# Shaping a minibinder against a cyanobacterial transposase

An arginine on a target loop stood out at this site, hydrogen-bonding to the binder's backbone while two binder side chains leaned against it. The target was a transposase family protein from Cyanophyceae, and its partner a 63-residue minibinder.

Target sequence: MMESHLTELLELPDVSVIGYSKIEDSICLHLELKNVGINCPHCQYYITEINQNRPVLIRDLSVFGKVVYLRVPRRQFYCSKCQHYSTERWEWIDWQRRHTQRYEENIFERIKGSSIEKVAIEEGLSFDETEGIFNHVSRRHLKKNWQPVSRISIDEIAMRKGHKSFKTVVSDLSGRKLIDVIDGHTHSYNR

Starting binder: MRYSLEGMSGRYAFMLLVMLKNEMKESGDYDLEELKEILKYAKSQGDKYDFSKVEEFIKEIEQ

In silico complex, binder last:
Amino acid sequence: MMESHLTELLELPDVSVIGYSKIEDSICLHLELKNVGINCPHCQYYITEINQNRPVLIRDLSVFGKVVYLRVPRRQFYCSKCQHYSTERWEWIDWQRRHTQRYEENIFERIKGSSIEKVAIEEGLSFDETEGIFNHVSRRHLKKNWQPVSRISIDEIAMRKGHKSFKTVVSDLSGRKLIDVIDGHTHSYNR
Amino acid sequence: MRYSLEGMSGRYAFMLLVMLKNEMKESGDYDLEELKEILKYAKSQGDKYDFSKVEEFIKEIEQ
């Protein structure tokens, strides 16, 4: 089946391509999820009761000169054990992102060899969206390199009034490393 | 809305409109306020894409 070959080429876990649309210069792949349920993130009970199923549109890597979008089902489950609603997440799309992780990683690498403005033009993204991708991936890379720490220090780099964001620097006192730079909205850390 | 309109590209907004229109046709479940908000935003990003089919759909449902 043509859809099974597309599923293999897509190389995303636990999904199948069930169709596609070609719309102007773009392709939309229609996905279905292989999993029937999830483990409740609050109590770990396996749940299958779906409260809502609303697809989302996610940009992925281009193919054959066409921009690729994924139509991904996004299901909200109800846990009868603890009476919480939970929206499923996927390991290949970060929470609340409009792009796959691999797309964002690709953009990040291209920005490092070029500029935010130039990559934004090439990809048909806004400058702010492209900058947002860069900042998001940067934060993920910094957190990925964290090591266990016995103590942290929290320093706030004062950004002048009129700047778009505030920066908070999290340092590892035992390893004398920069652990994180927090944008805009300071997270509280105990010292 | 499932997505913030902040920073959304015109291409994404157009593709989202097409997807949502088709979903509404298939299900018969019409959320025209969301569709109209996205359409307004997409048109503000430029007139590169043909929005006429989305506009016709909205008119048919409001009739």

That arginine, R98, met the binder's opening loop, while the binder's first helix lay across the target's strands. Every structure and outcome here was computed, and none was confirmed by experiment. Each design modified the baseline, the best binder so far. Residues belong to the binder unless marked as the target's.

## 1. S9→N/Y12→F/M15→E

S9 grazed the target, Y12 hydrogen-bonded to the backbone of target L57, and M15 rested on target I23, S26 and Y69. Against the baseline, predicted binding was far worse. No reliable placement emerged; burying a charge at position 15 was a plausible cause, though not an isolated one.

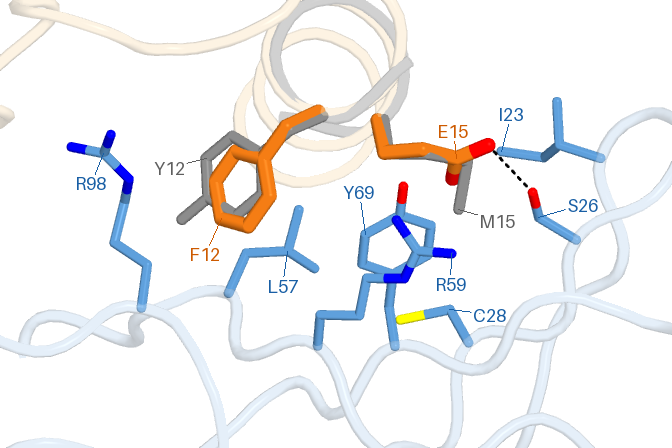
Y12→F and M15→E near target I23, L57 and Y69, with old side chains gray, new ones orange and target residues blue. Dashes in these pictures mark polar contacts in a single prediction; the discussion ignores those that don't recur across predictions.

## 2. M19→L

M19 spanned target P55, V56, L57 and R71. Modeling suggested that the binder lost affinity upon this swap. Leucine kept only the contact with target R71, probably because its shorter, branched chain lacked methionine's reach.

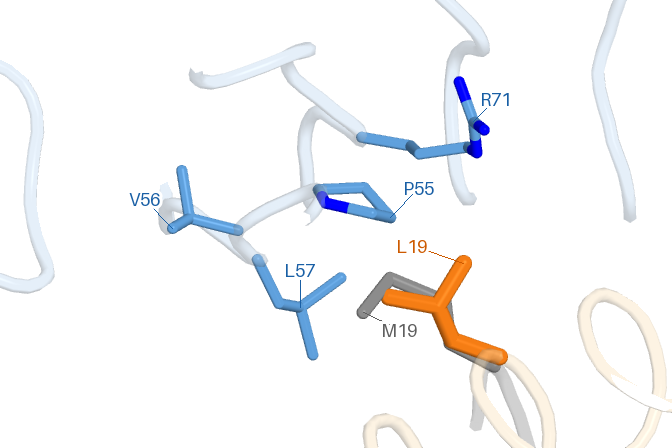
M19→L beside target P55, V56, L57 and R71.

## 3. V18→P

V18, in the first helix, touched target I23. Relative to the baseline, predicted binding deteriorated. Proline kept that contact, but E23 parted from target P55 and R71. Lacking a backbone NH, proline may have distorted the helix.

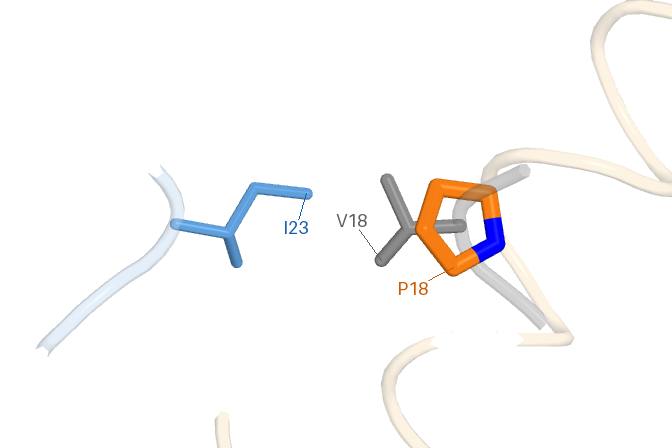
V18→P beside target I23.

## 4. Y12→F

Besides its hydrogen bond, Y12 set its ring against target L57, Y69 and R98. The prediction was that this swap left binding about unchanged. The bond vanished while the ring contacts stayed, suggesting that the hydroxyl was dispensable.

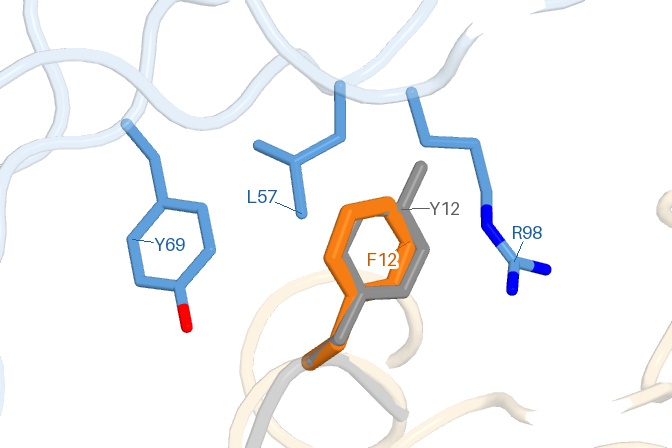
Y12→F among target L57, Y69 and R98.

## 5. G7→P/F14→M/Y49→K

G7's backbone bonded to target S126, F14 covered target I23 and E24, and Y49 also touched that glutamate. Computed binding came out far worse. P7 bonded to target R98 and K49 paired with target E24, but M14 found no stable partner. Losing the aromatic cover may have outweighed the gains.

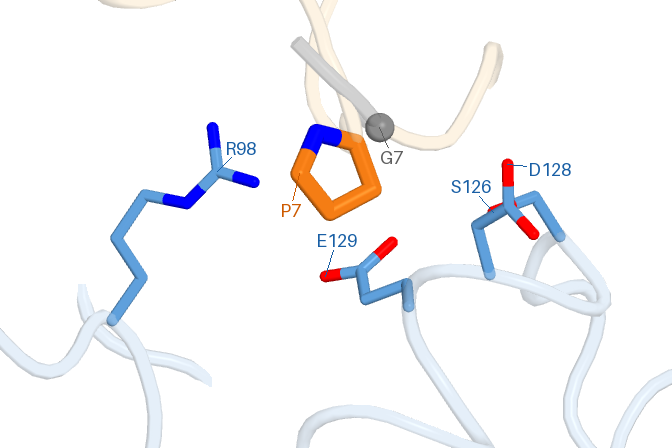
G7→P near target R98, S126, D128 and E129.

## 6. Y12→H

Y12 still sat among target L57, Y69 and R98. Modeling suggested that with histidine the binder gained affinity, and this became the baseline. H12 preserved tyrosine's contacts and added a hydrogen bond from its backbone to target Y69. Perhaps the smaller polar ring let the helix settle closer.

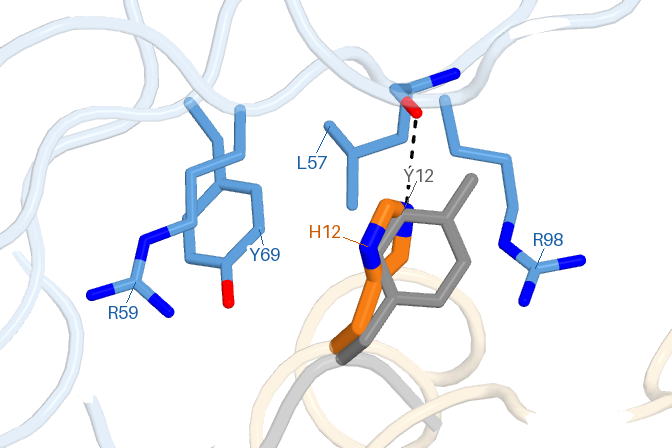
Y12→H among target L57, R59, Y69 and R98.

## 7. S4→P/E6→Q/E23→Q

S4 and E6 held target R98 through their backbones, and E23 formed a salt bridge with target R71. Predicted binding persisted essentially unchanged, so the baseline stayed. Both backbone bonds survived, apparently indifferent to these side chains, while Q23 traded the bridge for contact with target P55.

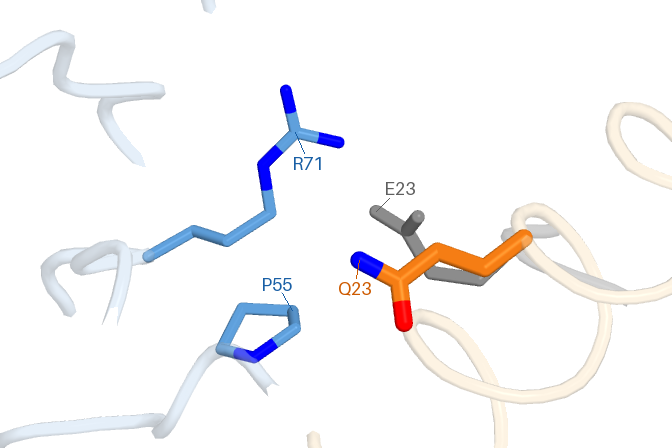
E23→Q beside target P55 and R71.

## 8. G7→D/M15→A/E23→H

G7 now only brushed the target, M15 lay on target I23, S26 and Y69, and E23 paired with target R71. These swaps were predicted to strengthen binding, and all were carried forward.

D7's backbone bonded to target R98, and the residue touched target E129 despite the like charge of target D128 nearby. A15 still met target I23 and Y69, and H23 leaned on target P55. A better-anchored loop or a less crowded helix could have explained the gain.

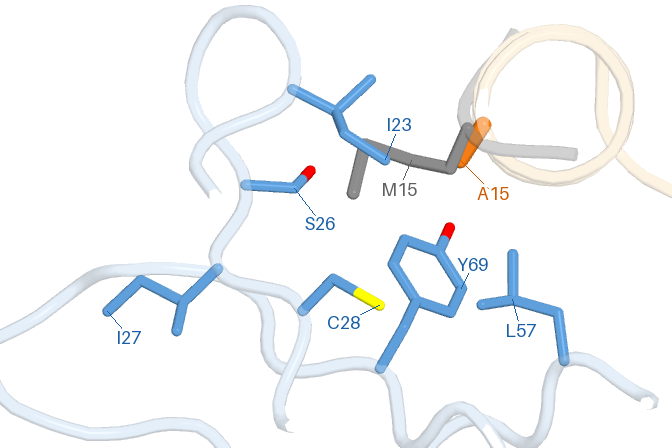
M15→A near target I23, S26 and Y69.

## 9. Y3→W/E26→R/E34→N

Y3 touched target V56 and R98 and bonded to target L57's backbone. E26 grazed target R71, and E34 paired with target R54. The computed result was far worse, with no dependable binding position. Tryptophan may have been too bulky, and a more positive binder probably suited those arginines poorly.

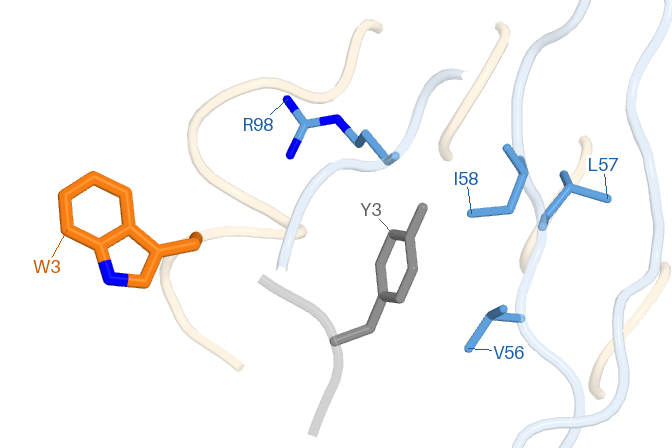
Y3→W, laid onto the earlier design's pose, near target V56, L57 and R98.

## 10. D7→G/M8→Y/H12→Y

D7 and M8 both engaged target R98, while H12 bonded to target L57 and Y69. Modeling suggested that the binder lost affinity. Y8 added contact with target E129, but positions 6 and 7 lost their backbone bonds to target R98, as did position 12 to target Y69. The two reversions likely undid earlier gains.

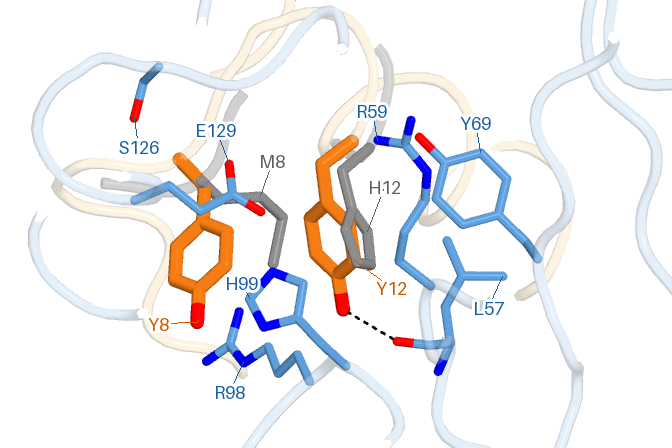
H12→Y and M8→Y near target L57, Y69, R98 and E129.

## 11. M8→R/H12→L/F14→H

M8 and H12 both lay against target R98, and F14 against target I23 and E24. Predicted binding deteriorated sharply, and the binder could not be placed with confidence. Repulsion between arginines, a missing ring at 12 or a more polar one at 14 could each have contributed.

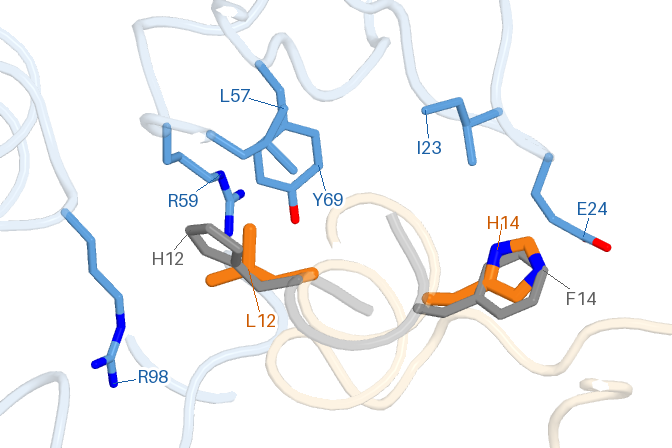
H12→L and F14→H, laid onto the earlier design's pose, near target I23, E24, L57 and Y69.

## 12. D31→N

D31, in a loop, had no lasting target contact. The swap was predicted to leave binding much as it was, and was not kept. N31 only skimmed target R54, probably too lightly to matter.

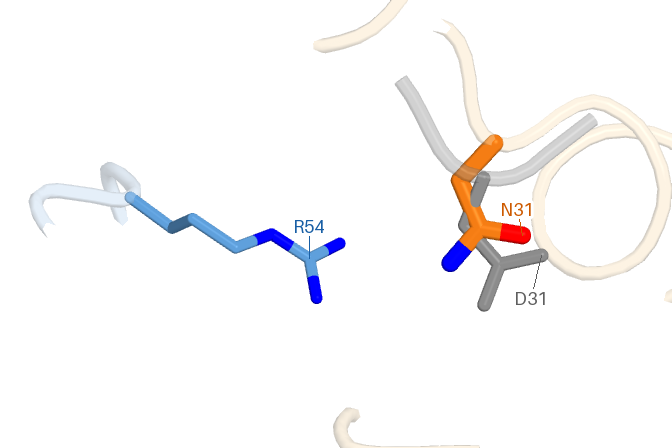
D31→N near target R54, with the old binder laid onto the new pose.

## 13. S4→N/N22→D/F51→Y

S4's backbone bonded to target R98, whereas N22 and F51 had no regular target partner. Computed binding was better, making this the new baseline. N4 kept the bond, D22 just reached target R71, and Y51 still made no lasting contact. Elsewhere, Y49 gained a hydrogen bond to target D25. That bond or charge attraction may have helped, but the contacts singled out no swap.

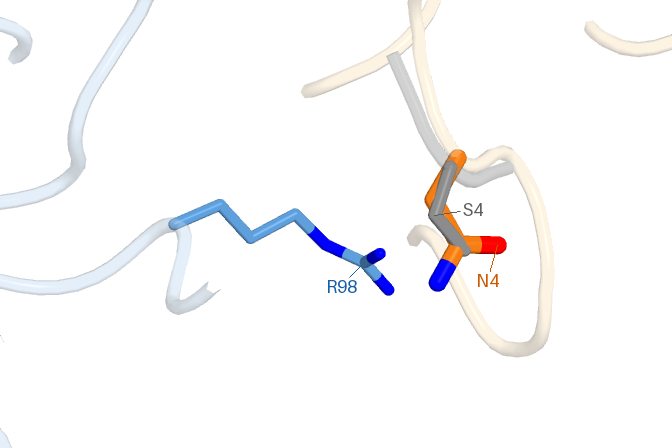
S4→N beside target R98.

## 14. F14→K/H23→Q/D31→L

F14 covered target I23 and E24, H23 touched target P55, and D31 grazed target R54. Modeling suggested a large loss of affinity. Q23 and L31 touched the same neighbors, and K14 formed a salt bridge with target E24, but both K14 and A15 lost target I23. A charge pair again seemed a poor replacement for nonpolar packing.

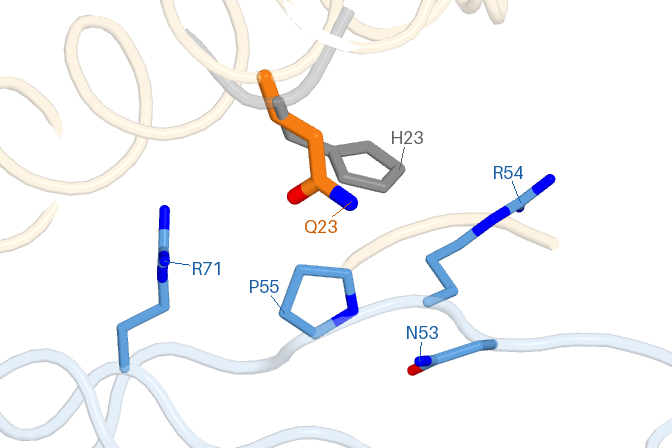
H23→Q near target N53, R54, P55 and R71.

## 15. R2→Y

R2 lay against target R54, positive beside positive. Relative to the baseline, predicted binding held about steady, and the swap was dropped. Tyrosine removed the repulsion and hydrogen-bonded to target R74, so the contacts did not explain the lack of gain.

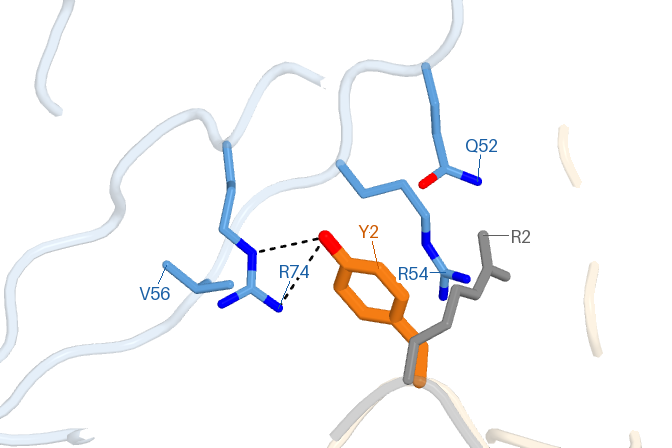
R2→Y near target R54 and R74.

## 16. R2→Y/E6→M/E26→D

R2 adjoined target R54, E6's backbone held target R98, and E26 now formed a salt bridge with target R71. The prediction was for roughly unchanged binding, and the baseline stood. Y2 again reached target R74 and M6 kept the backbone bond. The shorter D26 lost the bridge, which was apparently not essential.

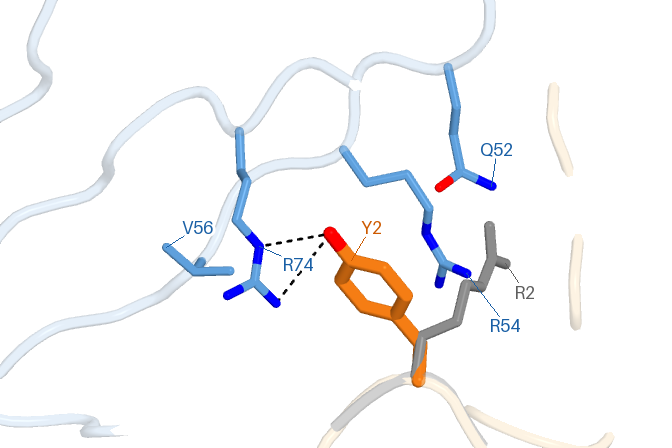
R2→Y among target Q52, R54, V56 and R74.

## 17. R11→M/L16→I/V18→R

R11 paired with target D25 and lay along target V67 and Y69; L16 touched target L57, and V18 target I23. Computed binding was far worse. I16 and R18 kept their partners, but M11 retained only target V67, and Y49 also let go of target D25. Abandoning that aspartate was a likely cost, though the other swaps may have contributed.

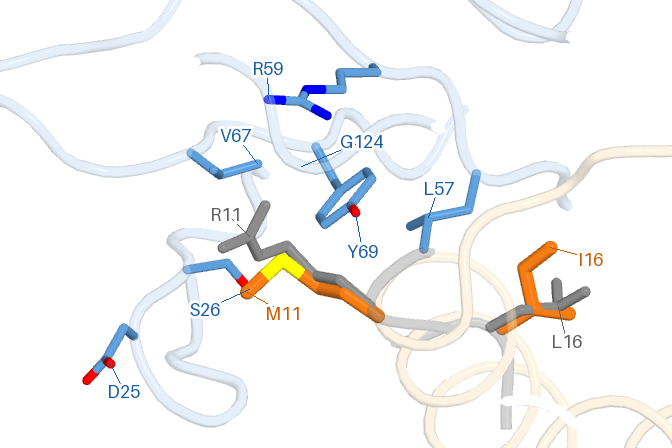
R11→M and L16→I near target D25, L57, V67 and Y69.

## 18. N4→D

N4 held target R98 through its backbone. Modeling suggested that the binder retained its affinity, and the baseline stayed. D4 made the same bond, as serine and proline had, so the side chain seemed secondary.

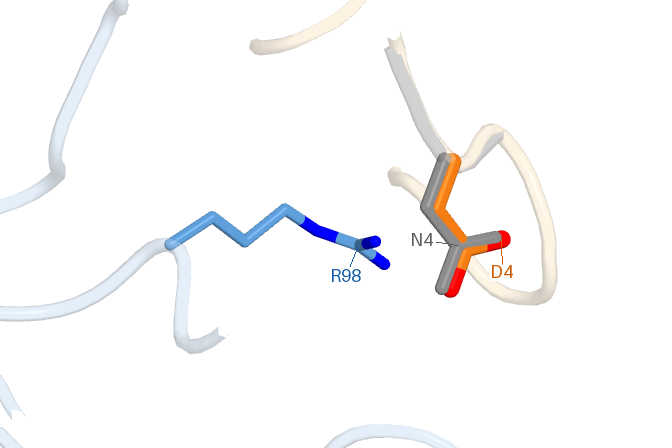
N4→D beside target R98.

## What this target wanted

The best binder was design 13, carrying S4→N/G7→D/Y12→H/M15→A/N22→D/E23→H/F51→Y, and its predicted binding was far better than the start's.

Final binder: MRYNLEDMSGRHAFALLVMLKDHMKESGDYDLEELKEILKYAKSQGDKYDYSKVEEFIKEIEQ

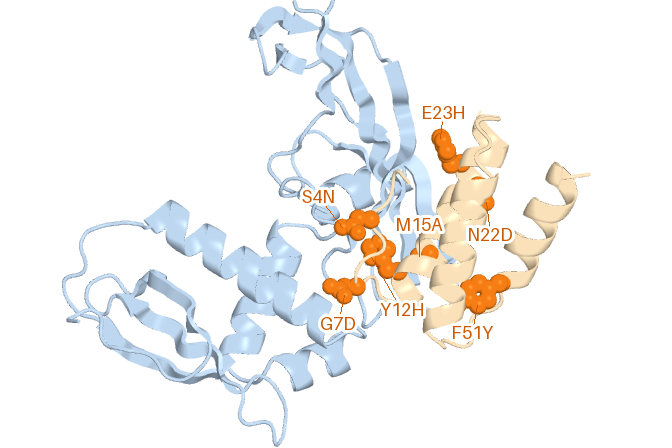
The whole final complex, with the target pale blue, the binder pale orange and side chains that differ from the start as orange spheres.

The predictions favored a helix fitted across the target's strands. Single swaps supported histidine at 12, bonding to target L57 and Y69; long, flexible methionine at 19; and valine over proline at 18. Combined swaps pointed less directly to arginine at 11 for target D25, phenylalanine at 14 over target I23, and a nonpolar residue at 15, where alanine sufficed.

They also favored holding target R98 with the backbone of positions 4, 6 and 7, leaving latitude in the side chains at 4 and 6. They disfavored proline within the helix and, on evidence from combined swaps, charge at 14 or 15, loss of the ring at 12, and added positive charge facing the target's arginines.